Side-chain swaps in a minibinder against a MarR family protein

The target is a MarR family protein from Methanobacteriaceae.

Target sequence: MIKIKLIRKISGKKLIQEFEEKYGSIDNLKKIFKEGKGDMKMELDLEDWEYFQKHPEEEMEQRVLLYDDPSFSMTDLKILDFIKNEKPESISELAKLMNKDVGNIAKKINNLKEKGFIELEEKKLNNTKTPKFNYDKIEIEI

Starting binder sequence: GLELKKDIVELIYNGVALQGRTEKSKKSYIKLVEEIGEKHKDDPEFSKIISKYLKLLKDPKLSFDKSVDELNDALLEFFGNTSELNKLYLEYRN

The two are predicted to dock like this:
């Protein structure tokens, strides 16, 4: 059974910023529970939010499982490496950096997004989609 | 059915997400395992898995994080279809 985990270390300060983007405020998240609409994912977020308000400089390790099909390849890892280290602003720039066809890179990027490895951040002005790889480590267990 | 598959995904996702966290998170996860086990008590193979791993999760002599990993392995094997699992997992994550 092949398991893939995405792993990052994140400061409490940065984590709270992400919660604010997701929920608006801690009071909004608490209201979800007051209305009986919370789930365990939100419960963990609330627990973390309350803790890191008091300890903003502490770090935590986040782990996300990707239980993926066997089609994940070394080319996929090279794409993630370029995204993380070169930080291209667009799929076109990524393809240029890799000296590859834009259409082929776009297909691979969409596949990686569908598998849960990357996000596409849209710039409002010109519909440019910036690929993001938000993790420090990929752990593969065989 | 589908409801059991989604509940399994919830157990797997939160089992990975809570690792290295507080005692409050551990108690919440045990409660979730108990609730889902009760909800699907009419599935004997699933109930066997839940009963076995609840004992391990509650044992103070064992590593909680290791017991969660073992539960996740059993749930992944029980689920079987890796393509469907990944699809439901990503839906839950988002």
């Amino acid at each position: 059974m092949i398991k893939i985990k995405l792993i990052r270390k994140i400061s409490g300060k940065k984590l709270i910023q992400e919660f604010e983007e997701k929920y608006g405020s801690i009071d909004n998240l608490k209201k979800i529970f007051k209305e009986g609409k919370g789930d365990m994912k939100m419960e963990l977020d609330l627990e973390d939010w309350e803790y890191f308000q008091k300890h903003p400089e502490e770090e935590m390790e986040q782990r996300v499982l990707l239980y993926d099909d066997p089609s994940f390849s070394m080319t996929d890892l090279k794409i993630l490496d370029f995204i993380k280290n070169e930080k291209p602003e667009s799929i076109s720039e990524l393809a240029k950096l890799m000296n590859k066809d834009v259409g082929n890179i776009a297909k691979k990027i969409n596949n990686l997004k569908e598998k849960g490895f990357i996000e596409l951040e849209e710039k409002k002005l010109n519909n440019t989609k910036t690929p993001k790889f938000n993790y420090d480590k990929i752990e593969i267990e065989i | 059915g589908l409801e059991l598959k989604k509940d399994i995904v919830e157990l797997i996702y939160n089992g990975v997400a809570l690792q290295g966290r507080t005692e409050k998170s551990k108690k919440s996860y045990i409660k979730l395992v108990e609730e889902i086990g009760e909800k699907h008590k009419d599935d004997p193979e699933f109930s066997k898995i839940i009963s076995k791993y609840l004992k391990l999760l509650k044992d103070p002599k064992l590593s909680f994080d290791k017991s969660v990993d073992e539960l996740n392995d059993a749930l992944l094997e029980f689920f079987g279809n890796t393509s469907e699992l990944n699809k439901l997992y990503l839906e839950y994550r988002n």

All structures here are computed, and every effect on binding is judged from those models rather than measured.

1. What happens on changing the binder's serine 25 to lysine? Prediction: The swap is tolerated, with no clear gain, and the starting design stays. Ser25 hydrogen-bonds to the target's Glu47, whereas lysine rests against target Leu44 and Glu47 without forming a salt bridge. The new packing may simply offset the lost bonding.

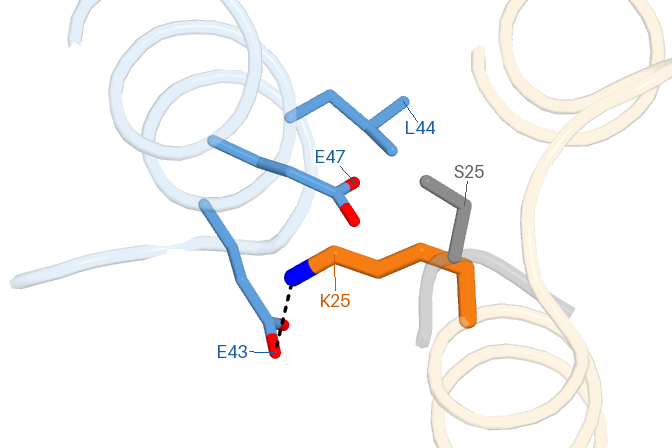
Serine 25 to lysine, with the old side chain in gray, the new one in orange and target Glu43, Leu44 and Glu47 in blue. Only one of the repeated predictions is pictured each time, with dashes for its possible hydrogen bonds; only those that persist from model to model count as bonds in the text.

2. How does the binder fare with alanine 17 to arginine and aspartate 69 to glutamate? Prediction: The pair is expected to stabilize the complex, and both swaps carry forward. Ala17 only grazes the target, but Arg17 forms salt bridges with target Asp45 and Asp48, lies against Leu44 and hydrogen-bonds to the Lys41 backbone. Glu69 trades a faint contact with target Lys5 for a place near the like-charged Glu141. Arginine therefore seems the likelier contributor, though this trial cannot separate the two.

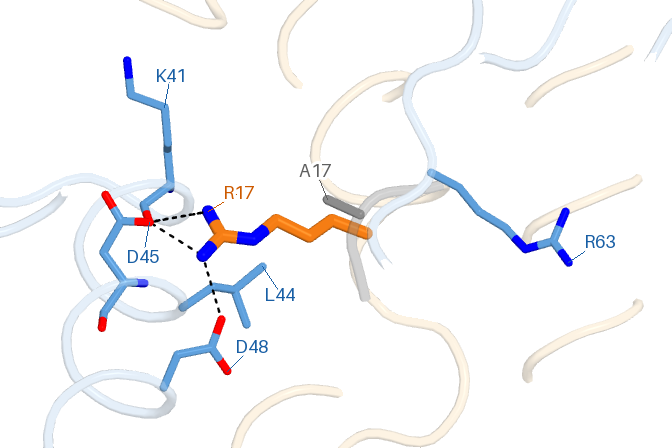
Alanine 17 to arginine, with target Lys41, Leu44, Asp45, Asp48 and Arg63.

3. What is the effect of threonine 82 to serine in the binder's fifth helix? Prediction: Computed affinity is about level with the best design so far, so Thr82 stays. Serine keeps the hydrogen bond to the backbone of target Asp68 but loses contact with Met1, suggesting that threonine's methyl group adds little.

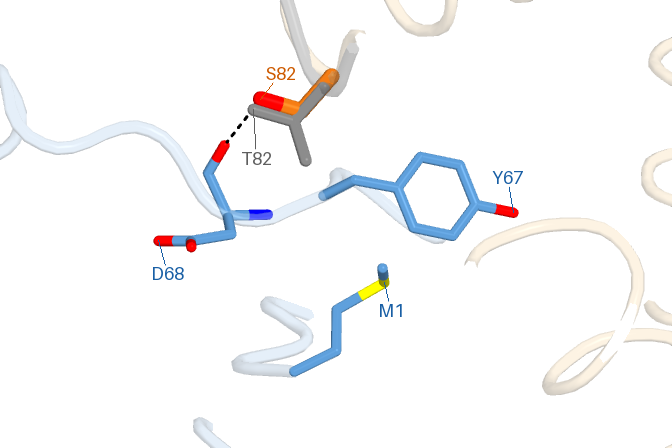
Threonine 82 to serine, with target Met1, Tyr67 and Asp68.

4. What follows from tyrosine 29 to isoleucine in the binder's second helix? Prediction: The swap is expected to destabilize the complex and is dropped. Tyr29 lies against target Met40, while isoleucine makes no lasting contact with the target. The shorter side chain probably cannot span the gap, and new packing elsewhere does not make up for it.

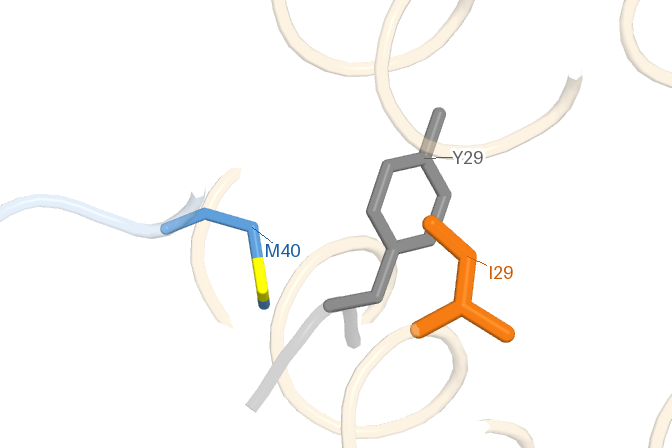
Tyrosine 29 to isoleucine, with target Met40.

5. What if the binder takes leucine 18 to isoleucine and tyrosine 92 to asparagine? Prediction: Modelled affinity hardly moves, and neither swap is kept. Ile18 settles against target Met40, which leucine only brushes. Asn92 loses the ring's packing on target Lys41 but keeps the backbone hydrogen bond to it. The changes may cancel, or both may be minor.

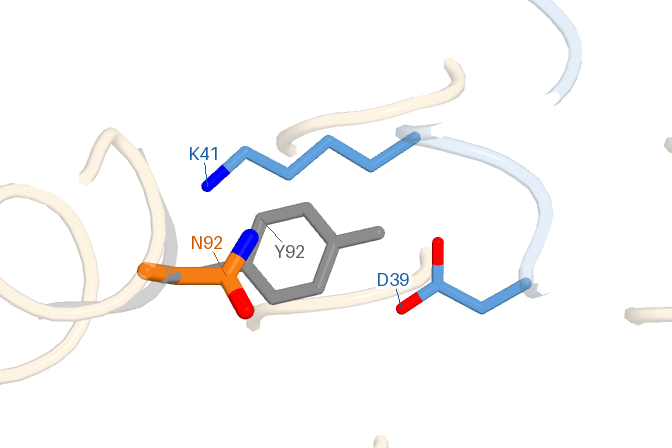
Tyrosine 92 to asparagine, with target Asp39 and Lys41.

6. How do serine 25 to leucine and leucine 76 to methionine affect the binder? Prediction: They are tolerated without benefit, leaving the best design so far unchanged. Leu25 exchanges a hydrogen bond to target Glu47 for packing along Glu43, Leu44 and Glu47. Met76 touches target Met1 and Tyr67 just as leucine does. Position 25 again appears to accept either bonding or packing.

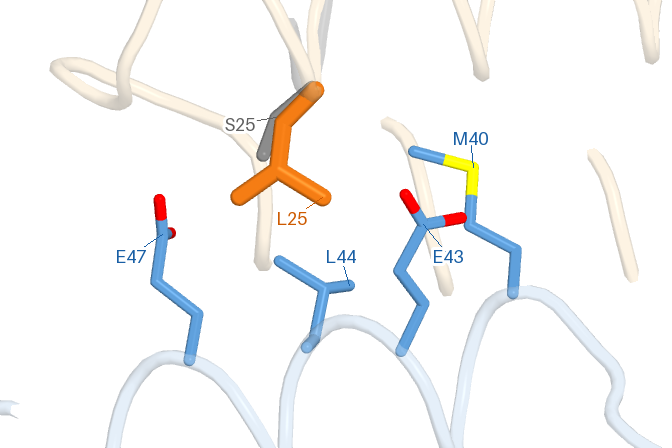
Serine 25 to leucine, with target Met40, Glu43, Leu44 and Glu47.

7. What does changing the binder's leucine 76 to alanine do? Prediction: Computed affinity is higher, and Ala76 carries forward. Alanine still touches target Met1 and Tyr67. Nearby, binder Asn72 gains a backbone hydrogen bond to target Tyr67 and binder Asp73 packs against target Lys3, while binder Val16 regains contact with target Arg63. A smaller side chain plausibly lets the fourth helix sit closer to the target's strands.

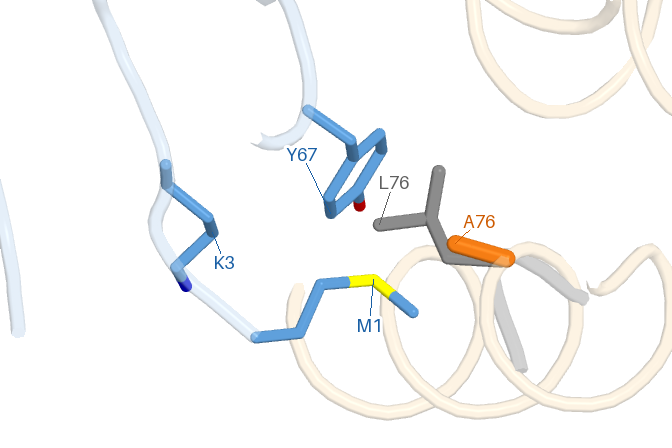
Leucine 76 to alanine, with target Met1, Lys3 and Tyr67.

8. What comes of asparagine 14 to leucine with threonine 22 to serine in the binder? Prediction: The pair is roughly neutral and is not kept. Leu14 lies against target Met40 and Lys41 but lacks asparagine's hydrogen bond to the Lys41 backbone, perhaps an even trade. Ser22 retains a hydroxyl group and the hydrogen bond to target Glu47.

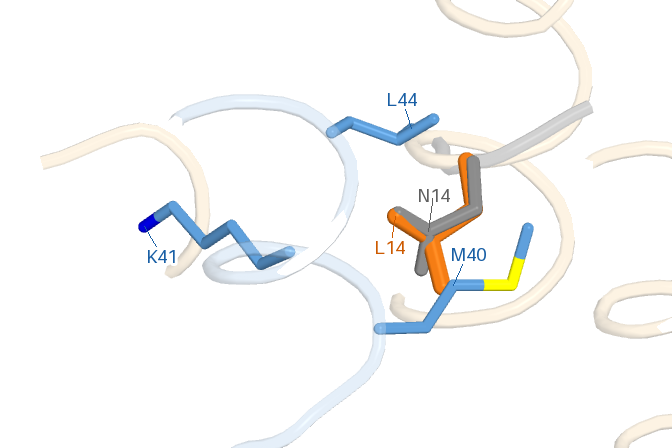
Asparagine 14 to leucine, with target Met40, Lys41 and Leu44.

9. How does the binder respond to tyrosine 13 to glutamine and asparagine 14 to tyrosine? Prediction: Modelled affinity is lower, so both are dropped. Gln13 loses the ring's contact with target Lys41. Tyr14 adds packing there and keeps the bond to that residue's backbone, but binder Arg17 and Tyr92 lose their hydrogen bonds to it. Either swap could be disturbing the arrangement around this lysine.

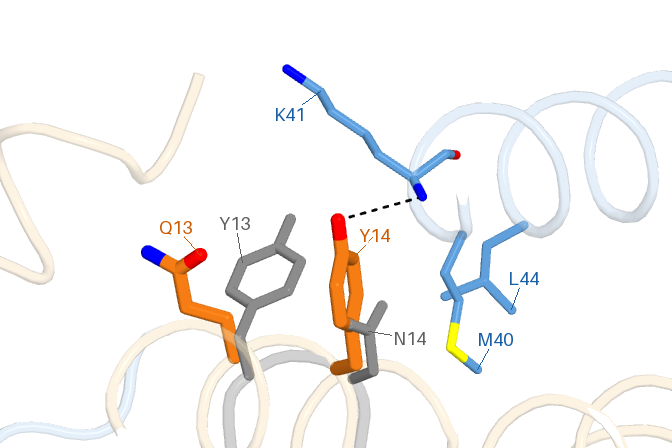
Asparagine 14 to tyrosine and tyrosine 13 to glutamine, with target Met40, Lys41 and Leu44.

10. What results from the binder swaps arginine 17 to tyrosine and asparagine 86 to methionine? Prediction: Together they are expected to destabilize the complex severely, and neither is kept. Tyr17 touches target Leu44 and hydrogen-bonds to Asp45, but being uncharged it forfeits the salt bridges to Asp45 and Asp48. Met86 packs against target Leu66 and Tyr67 without asparagine's bond to the Tyr67 backbone. Both polar losses could matter, in unknown shares.

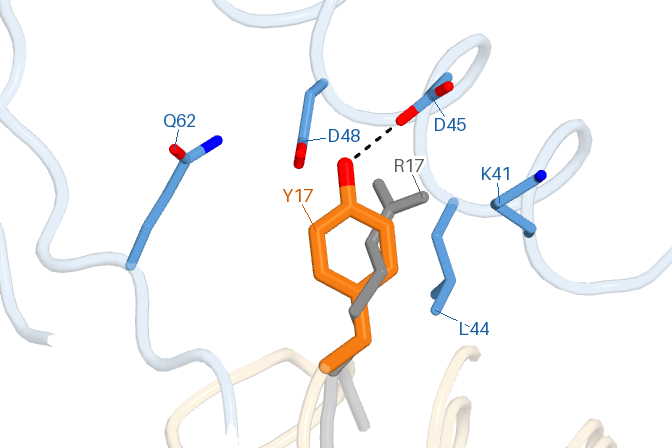
Arginine 17 to tyrosine, with target Lys41, Leu44, Asp45, Asp48 and Gln62.

11. Where do leucine 18 to valine and glutamate 69 to aspartate leave the binder? Prediction: The pair is advantageous and gives the new best design so far. Val18 packs against target Met40, which Leu18 scarcely reaches. Asp69, the starting residue, brushes target Lys5, whereas Glu69 has no steady partner. Binder Val16 and Gln19 gain backbone hydrogen bonds to target Arg63, which may outweigh the bond lost between binder Thr22 and target Glu47. Neither swap can be credited alone.

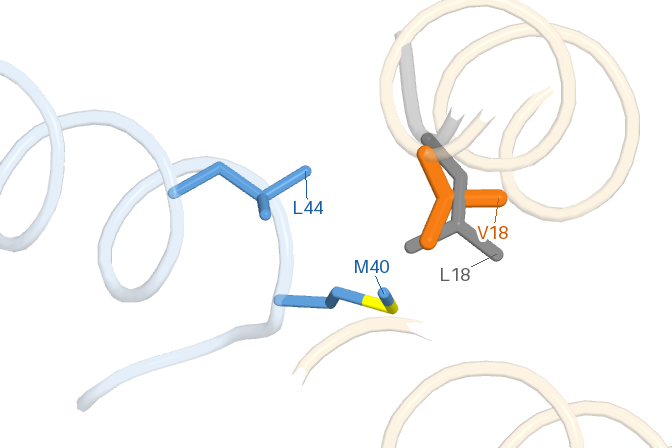
Leucine 18 to valine, with target Met40 and Leu44.

12. What happens with alanine 76 to valine and asparagine 86 to tryptophan in the binder? Prediction: Computed affinity is much lower, and the pair is discarded. Val76 keeps alanine's partners. Trp86 spreads over target Leu65, Leu66, Tyr67 and Lys115, bonding to the backbone of Lys115 instead of Tyr67. Binder Val16 and Gln19 lose their backbone bonds to target Arg63, as does binder Asn72 to target Tyr67. Added bulk at either site may push the binder away from this strand.

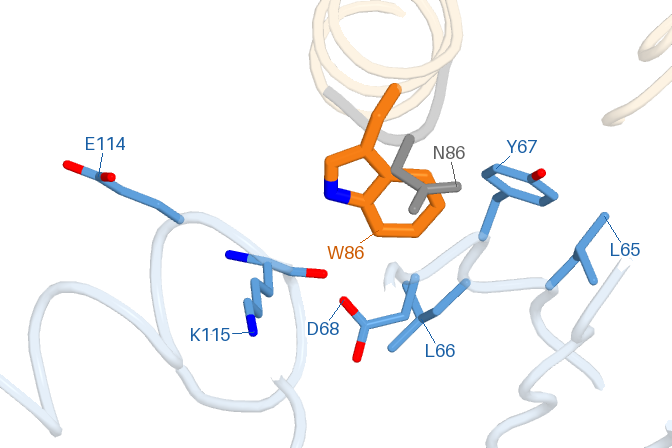
Asparagine 86 to tryptophan, with target Leu65, Leu66, Tyr67, Asp68, Glu114 and Lys115.

13. What about the binder's asparagine 86 to phenylalanine on its own? Prediction: The swap is damaging, so Asn86 stays. The ring contacts target Leu66 and Lys115 but cannot hydrogen-bond to the Tyr67 backbone. Bonds from binder Val16 and Gln19 to target Arg63, and from binder Tyr89 to the target's Leu65 backbone, also disappear. A compact polar residue seems to suit this site, in line with the methionine and tryptophan trials.

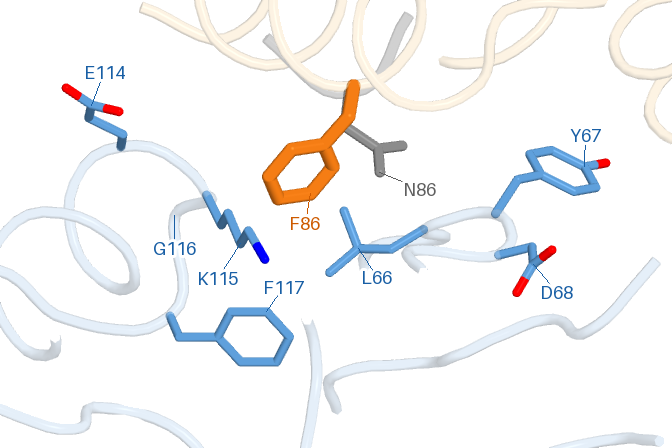
Asparagine 86 to phenylalanine, with target residues including Leu66, Tyr67 and Lys115.

14. How does arginine 21 to lysine play out in the loop after the binder's first helix? Prediction: Modelled affinity is essentially unchanged, and Arg21 remains. Lysine keeps the salt bridge to target Asp48 but gives up the one to Glu47 and the contact with Leu44. Those extra interactions apparently count for little.

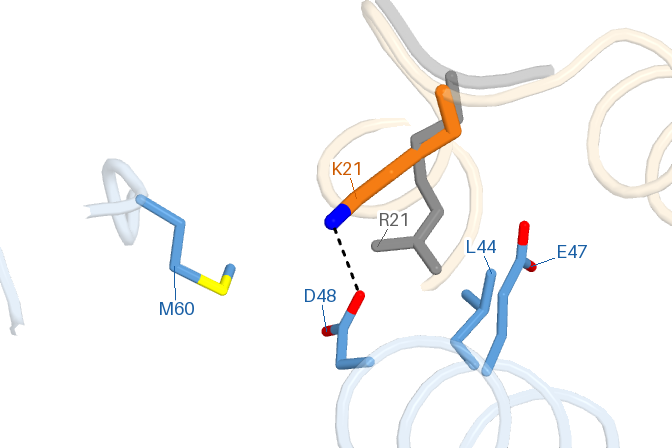
Arginine 21 to lysine, with target Leu44, Glu47, Asp48 and Met60.

15. What is the outcome of the binder swaps arginine 17 to proline and arginine 21 to alanine? Prediction: They are expected to destabilize the complex and are not kept. Pro17 retains only the contact with target Leu44, and Ala21 hardly meets the target, so the salt bridges to Asp45, Glu47 and Asp48 vanish. Backbone bonds to target Arg63 go too, although binder Thr22 regains target Glu47. Lost charge pairing is a likely cause, and proline may also strain the first helix.

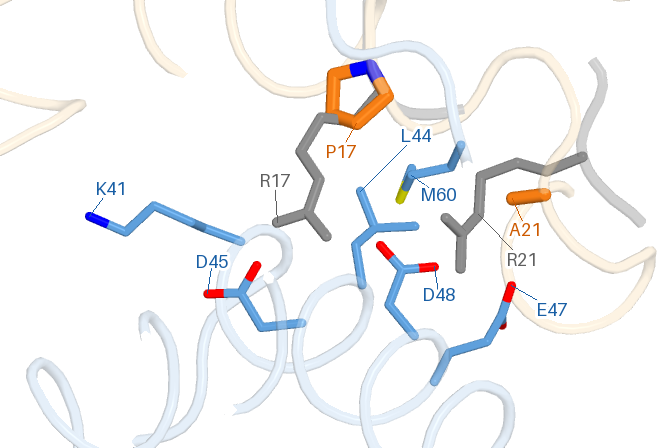
Arginine 17 to proline and arginine 21 to alanine, with target residues including Leu44, Asp45, Glu47 and Asp48.

16. What do tyrosine 92 to phenylalanine and arginine 93 to proline do near the binder's C-terminus? Prediction: The pair is tolerated but brings no gain, so it is left out. Phe92 preserves both the packing and the backbone bond with target Lys41. Pro93 replaces arginine's hydrogen bond to target Tyr135 with a backbone bond to target Lys22. So close to the chain's end, proline probably has little helix to disrupt.

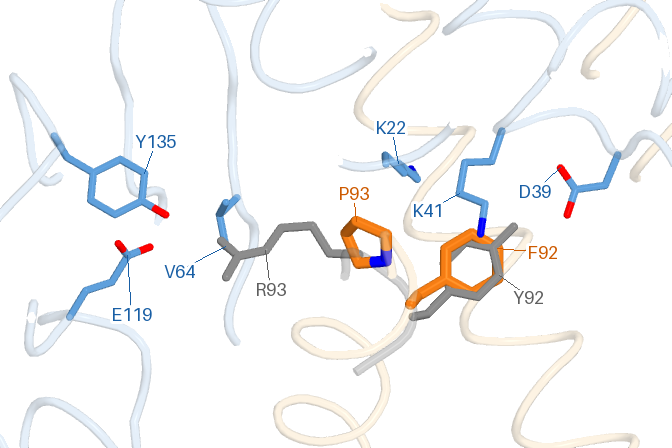
Arginine 93 to proline and tyrosine 92 to phenylalanine, with target residues including Lys22, Lys41 and Tyr135.

17. How does the binder fare with arginine 21 to alanine alone? Prediction: Computed affinity is about the same, and the best design so far stands. Alanine loses the salt bridges to target Glu47 and Asp48 and the packing on Leu44, but binder Arg17 keeps its own salt bridges. This points to Pro17 as the damaging swap in trial 15, at least when Arg21 is also absent.

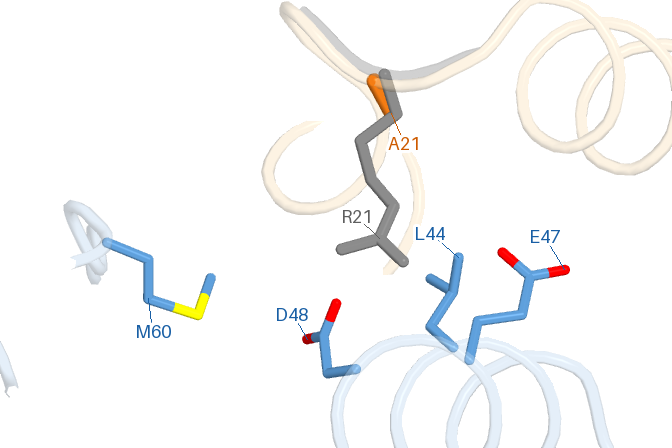
Arginine 21 to alanine, with target Leu44, Glu47, Asp48 and Met60.

The best design overall comes from trial 11, and its predicted affinity is far higher than the starting binder's. It carries alanine 17 to arginine, leucine 18 to valine and leucine 76 to alanine, with position 69 back at aspartate.

Final binder sequence: GLELKKDIVELIYNGVRVQGRTEKSKKSYIKLVEEIGEKHKDDPEFSKIISKYLKLLKDPKLSFDKSVDELNDALAEFFGNTSELNKLYLEYRN

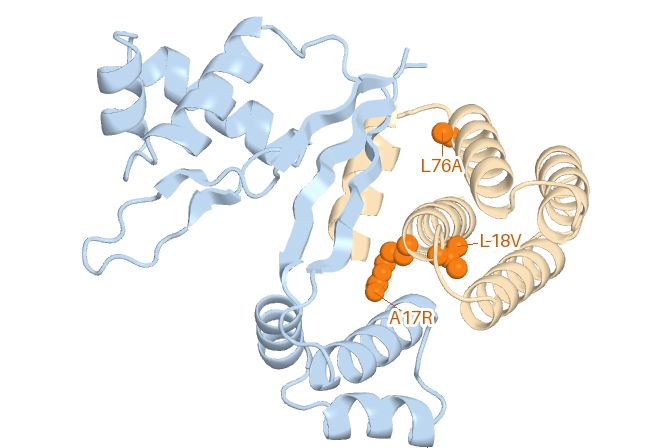
The whole final complex, with the target in pale blue, the binder in pale orange and the side chains that differ from the start as orange spheres.

The predictions favor a binder that engages two parts of this target. At the acidic helix spanning target Met40 to Asp48, they favor a long, positively charged side chain at binder position 17, able to reach target Asp45 and Asp48, although that position only ever changes alongside another. Target Met40 is better served by tyrosine than isoleucine at binder position 29. Binder Val18 against the same methionine and binder Tyr13 against target Lys41 also appear suitable, on the evidence of paired swaps.

Along the target strand from Arg63 to Tyr67, the predictions favor a close fit that preserves backbone hydrogen bonds, with a small residue such as alanine at binder position 76 and a compact hydrogen-bonding asparagine at 86. Binder positions 14, 21, 22, 25, 82, 92 and 93 each accept at least one alternative with little predicted effect. The changes to avoid are large hydrophobic side chains at 86, loss of the ring at 29, shifting the tyrosine from 13 to 14, and replacing Arg17 with a residue that cannot pair with the target's aspartates.